# Redesigning a minibinder for dynein light chain 1

The surface this binder covered on cytoplasmic dynein light chain 1 was an exposed β-strand and the groove beside it, lined with aromatic side chains and bordered by polar loops. The structures and binding outcomes described here were all computed, and none came from an experiment.

Target: MVDRKAVIKNADMSDDMQQDAIDCATQALEKYNIEKDIAAYIKKEFDKKYNPTWHCIVGRNFGSYVTHETKHFIYFYLGQVAILLFKSG

Starting binder: SEEIEEVELQMDENTKIASMRVGKDRVLWIIYNANGASEKQKKIGEKAFKFFAKKMKEVGGSEKKLKELFDEAGEILKKDFDEEDVKEFLKKFQ

Modelled complex:
């Protein structure tokens, strides 16, 4: 059994939306093994529920700079996988 | 008012984040996940993020100044680290 502990490293996001991000990422990891597919799943779900345009990075050893809308940014781990999710535009 | 916009810097072994508010409704984040990075890359990241935190106020919301920040970071980092290692690090942000 893979143990996936959620650890929020930084968030500018409502508590309900943070939980949705964790739940959505959990579902993505159950469904997909490739980080790009996991990221695409999360982005698509958030575009549907919270309107475009969301961007998601899943993996490790990455850099990013973003200017995001306030209250629409989360960076968290689910197990050993880092997930960056934010709305821009 | 004489309030100064604050840059927040968070650094631990596997995460480096520099952030600041940009106007009323946006936030600029520079973020590095260092999981799986070599020790050299982690050291470069540490110095890079101290530099980002020092200079981010000058960027504001300007995409041009943000690109200039990364160019300047490259020049500063090359003083202490091999050019190829610096290029590898900065490539992660492209």
């Amino acid at each position: 059994m893979v143990d996936r502990k959620a650890v929020i490293k930084n968030a500018d996001m409502s508590d309900d939306m943070q939980q949705d991000a964790i739940d959505c990422a959990t579902q993505a990891l159950e469904k997909y093994n490739i980080e790009k597919d996991i990221a695409a799943y999360i982005k698509k779900e958030f575009d549907k529920k919270y309107n475009p345009t969301w961007h998601c990075i899943v993996g490790r050893n990455f850099g990013s700079y973003v200017t995001h809308e306030t209250k629409h940014f989360i960076y968290f781990y689910l197990g050993q996988v880092a997930i960056l999710l934010f709305k821009s535009g | 008012s004489e309030e100064i916009e604050e840059v927040e810097l968070q650094m631990d072994e596997n995460t480096k984040i520099a952030s600041m508010r940009v106007g009323k409704d946006r936030v600029l984040w520079i973020i590095y996940n260092a999981n799986g990075a070599s020790e050299k890359q982690k050291k470069i990241g540490e110095k890079a993020f101290k530099f980002f935190a020092k200079k981010m106020k000058e960027v504001g919301g300007s995409e041009k100044k943000l690109k200039e920040l990364f160019d300047e970071a490259g020049e500063i980092l090359k003083k202490d680290f091999d050019e190829e290692d610096v290029k590898e690090f900065l490539k992660k942000f492209q």

The 94-residue binder laid its third strand along the target, with binder V27, W29, I31 and N33 making backbone hydrogen bonds to target H68, V66, S64 and F62, respectively. Two binder helices reached target G63 to Y65, while its first two strands met target K9, N10 and Y75. Each trial changed the template, meaning the best design so far, which began as this starting binder.

## R26T/L28S/G36L

Binder R26 rested against target T67 and H68, while L28 grazed target V66 and T67, and G36 grazed target N61. The substitutions were predicted to weaken binding. S28 hydrogen-bonded to target Y65 and T67, and L36 to target R60, but binder N33 and N35 lost their backbone bonds to target N61, which may have outweighed the gains.

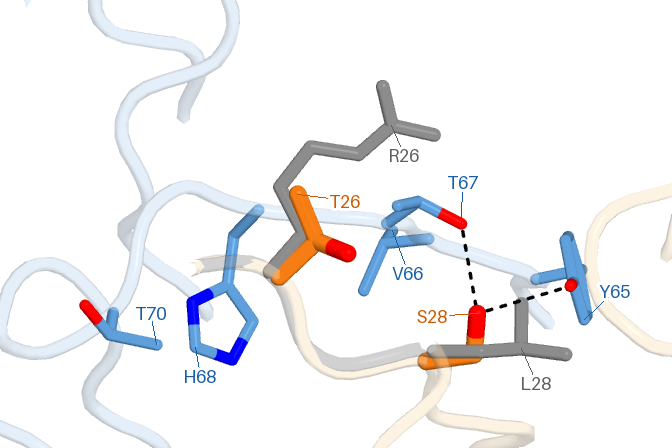
R26T and L28S near target Y65, T67 and H68, with old side chains gray, new ones orange and target residues blue. In every panel, a dashed line is a polar contact in that particular model; the text counts only contacts that most of the models share.

## Y32D/F70Y/K92G

Binder Y32 skimmed target N61 to G63, F70 leaned on target Y65, and K92 touched target N61 and bonded to the backbone of target G63. The modelled grip became far looser than the template's. No reliable pose emerged, so the contacts offered no explanation.

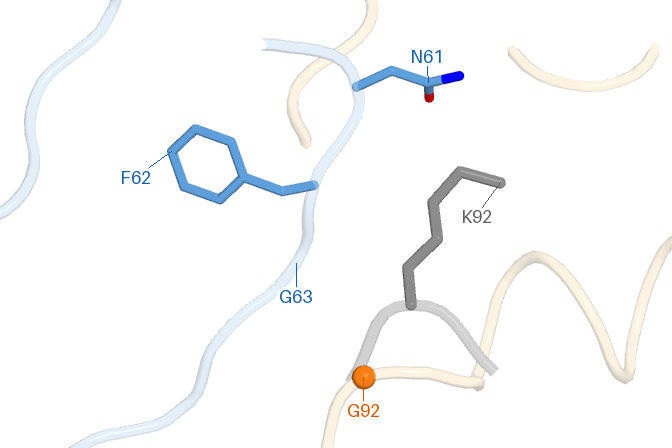
K92G near target N61, F62 and G63, overlaid on the earlier pose.

## L28Y/Y32W/F93W

Binder L28 and Y32 had only glancing contacts, whereas F93 covered target G63, S64 and Y65. Predicted affinity fell. Y28 reached target Y65 and T67, but W93 lost target Y65, and binder W29 and I31 lost side-chain contact with target V66 and S64. The larger rings may have disturbed the fit.

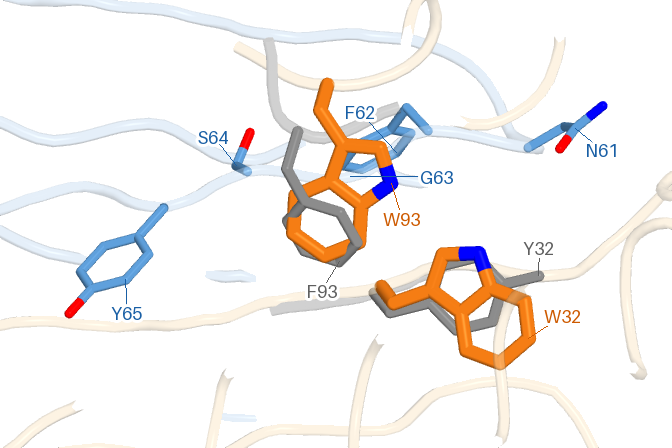
F93W and Y32W beside target N61 to Y65.

## D25E/R26M/E63K

Binder D25 made a backbone bond to target T70, R26 lay against target T67 and H68, and E63 brushed target Y65. These substitutions left predicted binding about unchanged. E25 kept the backbone bond, and M26 kept the old contacts while adding target E69, suggesting that arginine's length mattered more here than its charge.

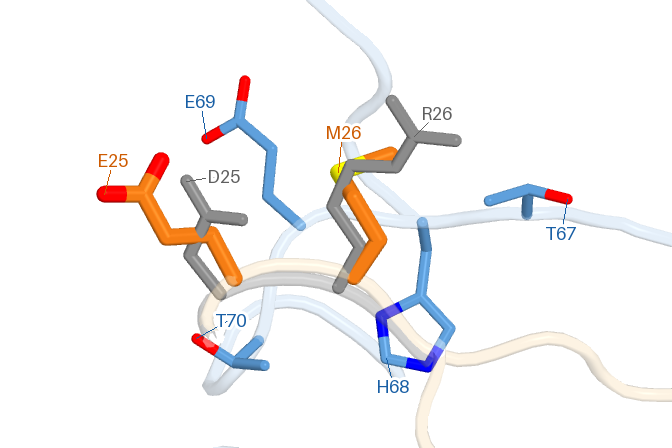
R26M and D25E beside target T67 to T70.

## K24S/N35M/A37H

Binder K24 lightly touched target T70, and A37 target N61. N35 sat against target R60 and Y77, hydrogen-bonding to the latter. The variant was expected to hold more loosely than the template. H37 gained a bond to target N61, but methionine could not replace the amide's bond to the target Y77 hydroxyl, one plausible cost.

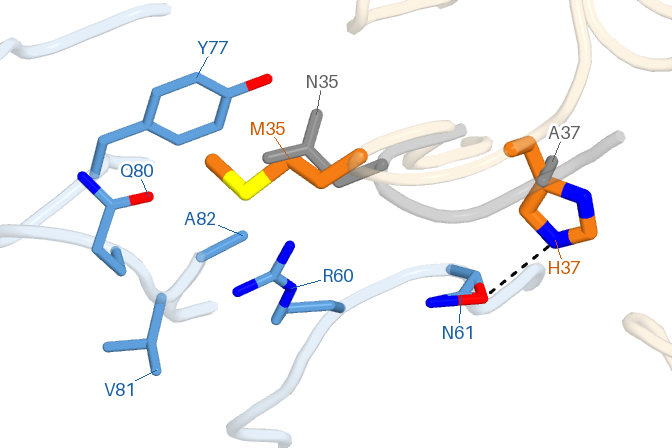
N35M and A37H near target R60, N61 and Y77.

## R26Y/Y32D/N33D

Binder R26 contacted target T67 and H68, Y32 skimmed the target strand, and N33 hydrogen-bonded to target N61, F62, Y75 and Y77. Computed affinity dropped sharply, and no dependable pose was found. Aspartate lacks asparagine's side-chain donor, and two neighboring negative charges may have been hard to bury.

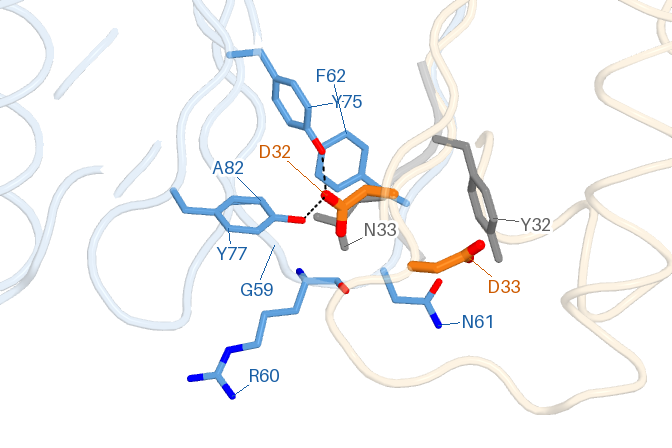
N33D and Y32D near target N61, F62, Y75 and Y77.

## Y32T/E63N/F93Y

Binder Y32 and E63 sat at the fringe of the interface, and F93 lay over target G63 to Y65. The changes greatly weakened predicted binding. With the pose uncertain, the cause was too, though every variant that had lost its pose so far had replaced Y32.

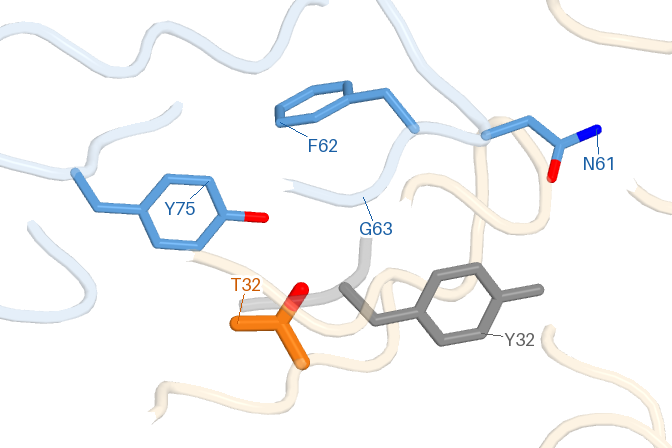
Y32T near target N61, F62 and G63, overlaid on the earlier pose.

## I31E/L66I/F93L

Binder I31 nestled against target S64, Y75 and L84, while L66 and F93 both touched target Y65. The modelled grip loosened. E31 hydrogen-bonded to target S64 and Y75 but left target L84, and L93 reached only target G63. The new bonds probably could not repay burying a charge and shrinking the hydrophobic contact.

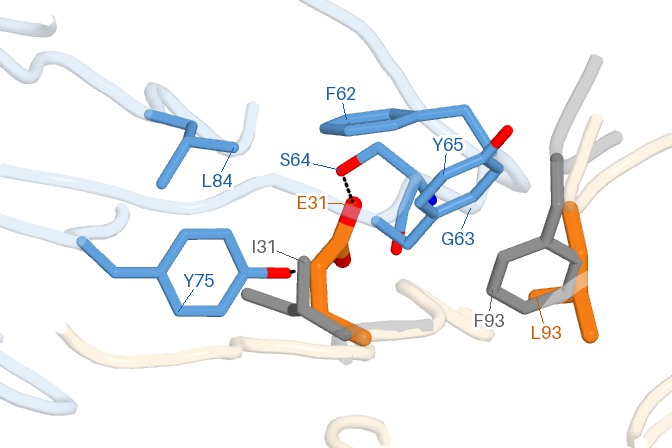
I31E and F93L near target G63, S64, Y75 and L84.

## L28A/I31H/N35S

Binder L28 grazed target V66 and T67, I31 occupied the groove by target L84, and N35 bonded to target Y77. Predicted affinity fell steeply, leaving no trustworthy pose. A polar ring may have suited the groove poorly, and serine may have been too short to reach target Y77.

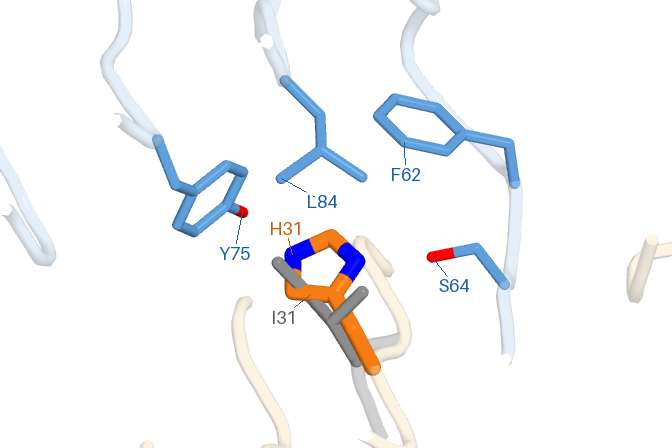
I31H among target F62, S64, Y75 and L84.

## V27N/N33W/F93S

Binder V27 lay against target H68, N33 tied into target Y75 and Y77, and F93 covered target G63 to Y65. Binding was predicted to be much weaker. No convincing pose remained to explain it, although tryptophan seemed a bulky occupant for asparagine's polar niche.

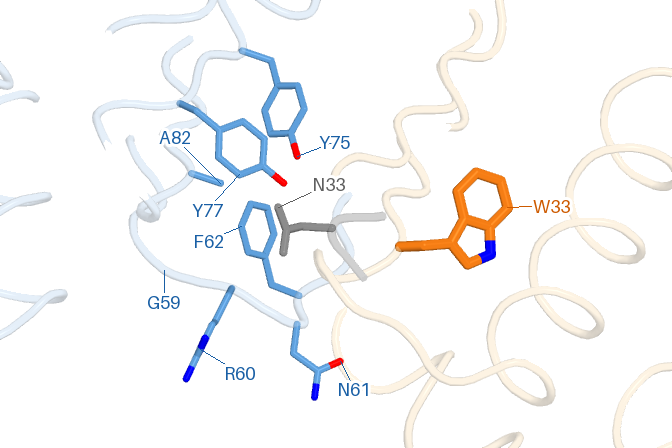
N33W near target F62, Y75 and Y77, overlaid on the earlier pose.

## K16M/D25K/N35Q

Binder K16 had no lasting target contact, D25 bonded to the backbone of target T70, and N35 engaged target R60, N61 and Y77. This variant was predicted to grip more tightly and became the template. M16 stayed off the target, and K25 kept the backbone bond. Q35 preserved asparagine's contacts and added a bond to the backbone of target Q80. The longer amide plausibly helped, though it was never tested alone.

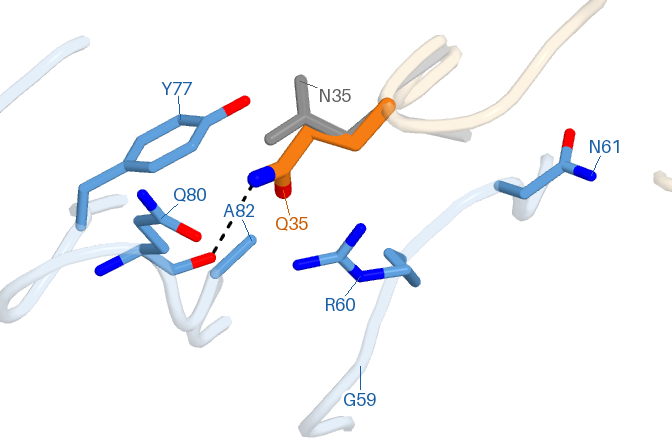
N35Q near target R60, N61, Y77 and Q80.

## I30L/Y32M/A37V

Binder I30 brushed target S64 and Y65, while Y32 and A37 brushed target N61. Computed affinity fell far below the new template's. L30 now made a backbone bond to target S64, and M32 to target F62, the partners of binder I31 and N33 in the template. The strand appeared to have slipped by one residue, suggesting that these lightly contacting positions helped set its register.

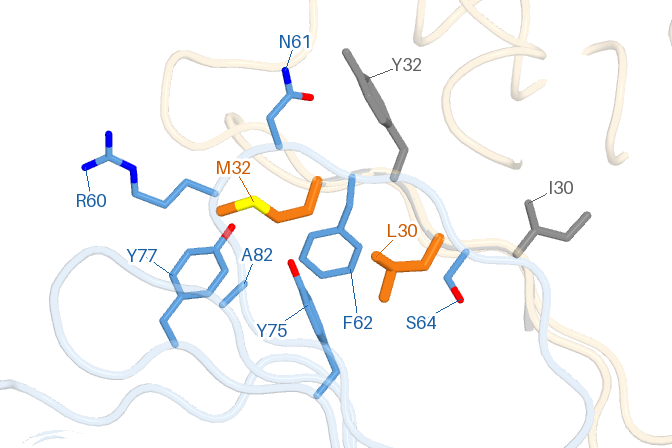
Y32M and I30L near target F62, S64, Y75 and Y77.

## D12F/K25N/F70A

Binder D12 formed a salt bridge with target K9, K25 bonded to target T70, and F70 leaned on target Y65. The substitutions weakened predicted binding. N25 kept the backbone bond, but the salt bridge vanished and A70 scarcely reached target Y65. Either loss could have contributed.

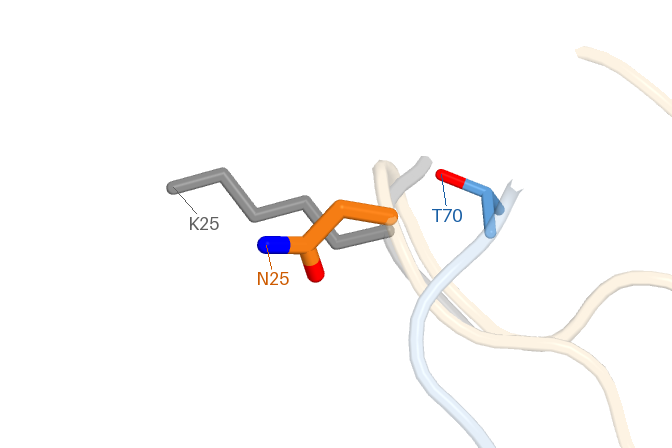
K25N beside target T70.

## Q10L/R26H/F70V

Binder Q10 hydrogen-bonded to target K9 and N10, R26 touched target T67, and F70 touched target Y65. The expected hold was looser than the template's. H26 and V70 retained their partners, while L10 lost both hydrogen bonds, making the missing amide a likely cause.

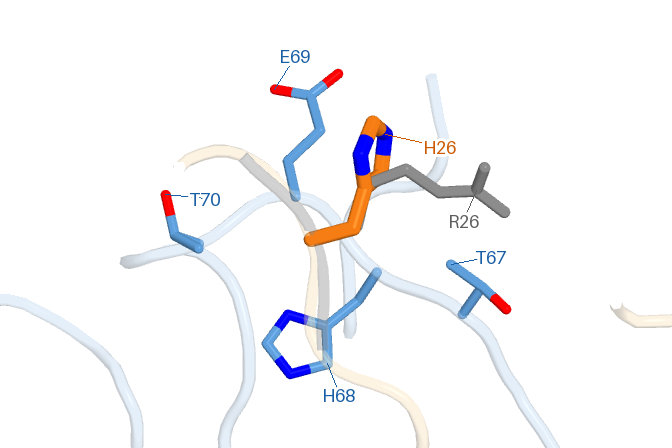
R26H beside target T67 to T70.

## K25A/I31V/F70V

Binder K25 bonded to target T70, I31 contacted target F73, Y75 and L84, and F70 met target Y65. Predicted affinity stayed about where it was, and the template was kept. Of those three groove residues, V31 touched only Y75, while A25 and V70 kept their contacts. Smaller hydrophobic side chains seemed tolerable, which also made F70V a less likely culprit in the previous trial.

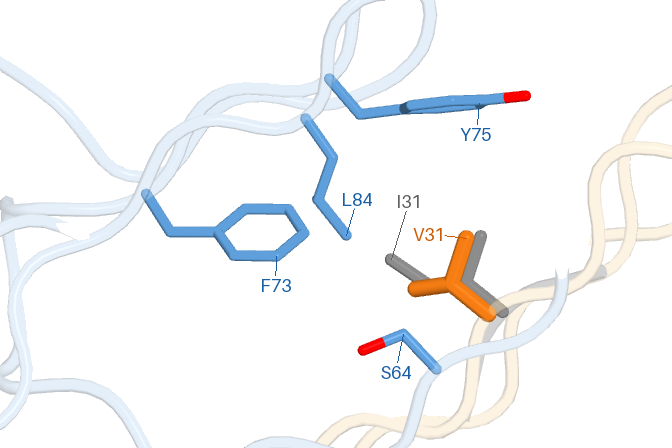
I31V among target S64, F73, Y75 and L84.

## T15V/G36N/F93L

Binder T15 lay against target K9 and Y75, G36 grazed target N61, and F93 covered target G63 and S64. Modelled binding weakened greatly. All three replacements made little or no contact, and binder N33 lost its bonds to target N61 and Y75. Replacing the flexible glycine may have strained the adjoining loop, since G36L had also accompanied a lost bond between binder N33 and target N61.

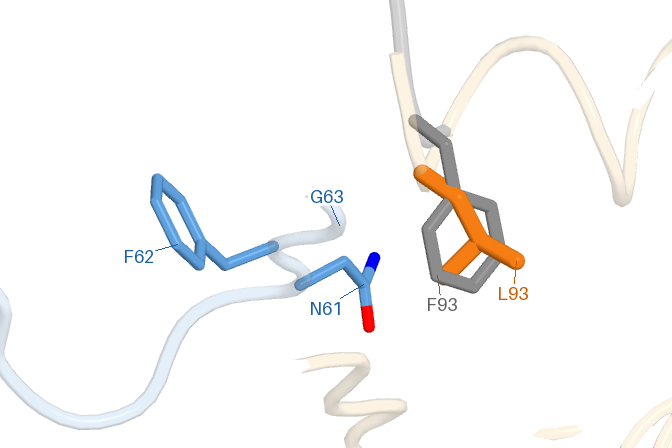
F93L near target N61, F62 and G63, with the old binder overlaid on the new pose.

## I17T/W29F/N33H

Binder I17 touched target Y75, and N33 bonded to target N61, F62, Y75 and Y77. W29 contacted target N10, V66 and F73 and hydrogen-bonded to target H68. The predicted grip loosened. H33 kept the bonds to both tyrosines, but T17 left target Y75, and F29, lacking a side-chain donor, lost target H68. Those losses may have been responsible.

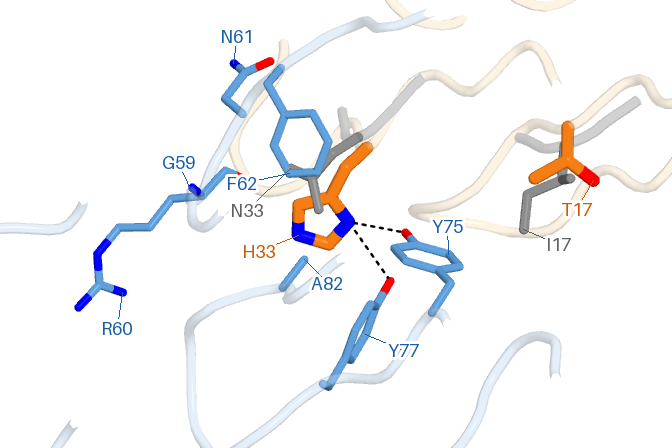
N33H and I17T near target R60, F62, Y75 and Y77.

## W29K/A34Y/A37E

Binder W29 spanned target N10, V66, H68 and F73, A34 made no persistent contact, and A37 just reached target N61. Predicted affinity rose substantially, and this variant became the template. K29 kept the bond to target H68 and contact with target F73, suggesting that a long donor could stand in for the ring. E37 settled against target N61, while Y34 stayed off the target.

Elsewhere, binder E13 gained a salt bridge and N14 a hydrogen bond, both to target K9, although Q35 lost its bonds to target N61 and Q80. The gain could not be assigned to any single substitution.

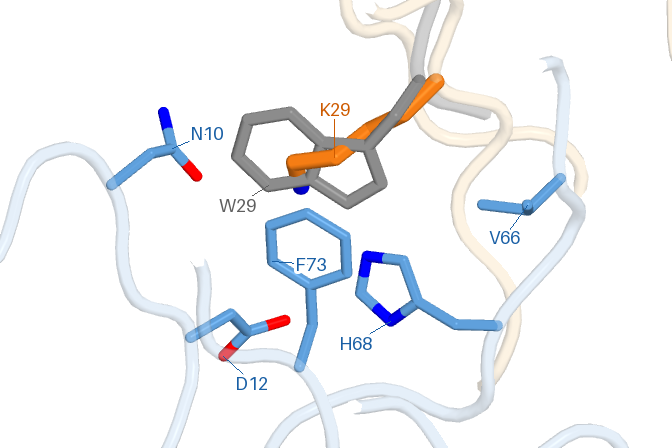
W29K near target N10, V66, H68 and F73.

## E13R/N14S/I30L

Binder E13 and N14 both engaged target K9, N14 also touched target Y77, and I30 brushed target S64 and Y65. The substitutions were predicted to weaken binding. L30 met target Y65 and S14 still touched target Y77, but both links to target K9 disappeared. Putting arginine near that lysine probably exchanged attraction for repulsion.

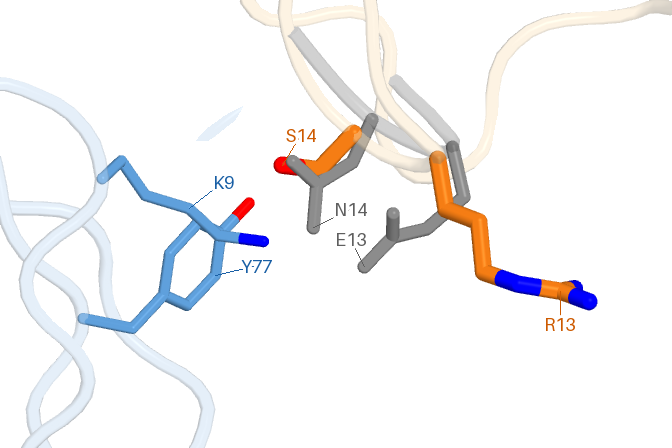
N14S and E13R near target K9 and Y77.

## What this target wants from a binder

The best design carried K16M/D25K/N35Q and W29K/A34Y/A37E. It had a confidently modelled interface and was predicted to bind far more strongly than the start.

Final binder: SEEIEEVELQMDENTMIASMRVGKKRVLKIIYNYQGESEKQKKIGEKAFKFFAKKMKEVGGSEKKLKELFDEAGEILKKDFDEEDVKEFLKKFQ

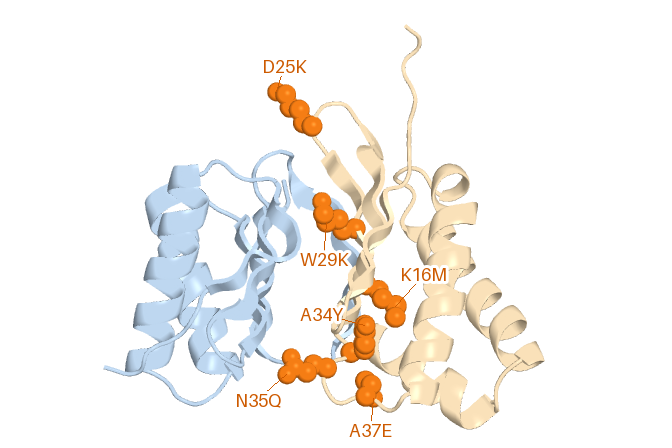
The whole final complex, with the target pale blue, the binder pale orange and the changed side chains as orange spheres.

The predictions favor a strand held in register, with binder positions 27, 29, 31 and 33 paired to the target backbone. Because substitutions came in groups, the side-chain preferences are inferences. Binder position 29 suits a long donor that reaches target H68, position 31 a branched hydrophobic residue, and positions 33 and 35 amides facing the target's tyrosines. Position 25 bonds through its backbone and appears permissive.

Around that strand, the predictions favor acidic binder residues at 12 and 13 and amides at 10 and 14, facing target K9 and N10. They also favor hydrophobic contact from binder 66 and 70 to target Y65, and phenylalanine at 93 over target G63 and S64. They argue against charge at binder 31, aspartate or a large ring at 33, and positive charge near target K9. Binder Y32, G36 and F93 are best left alone, since every variant that replaced one had lower predicted affinity.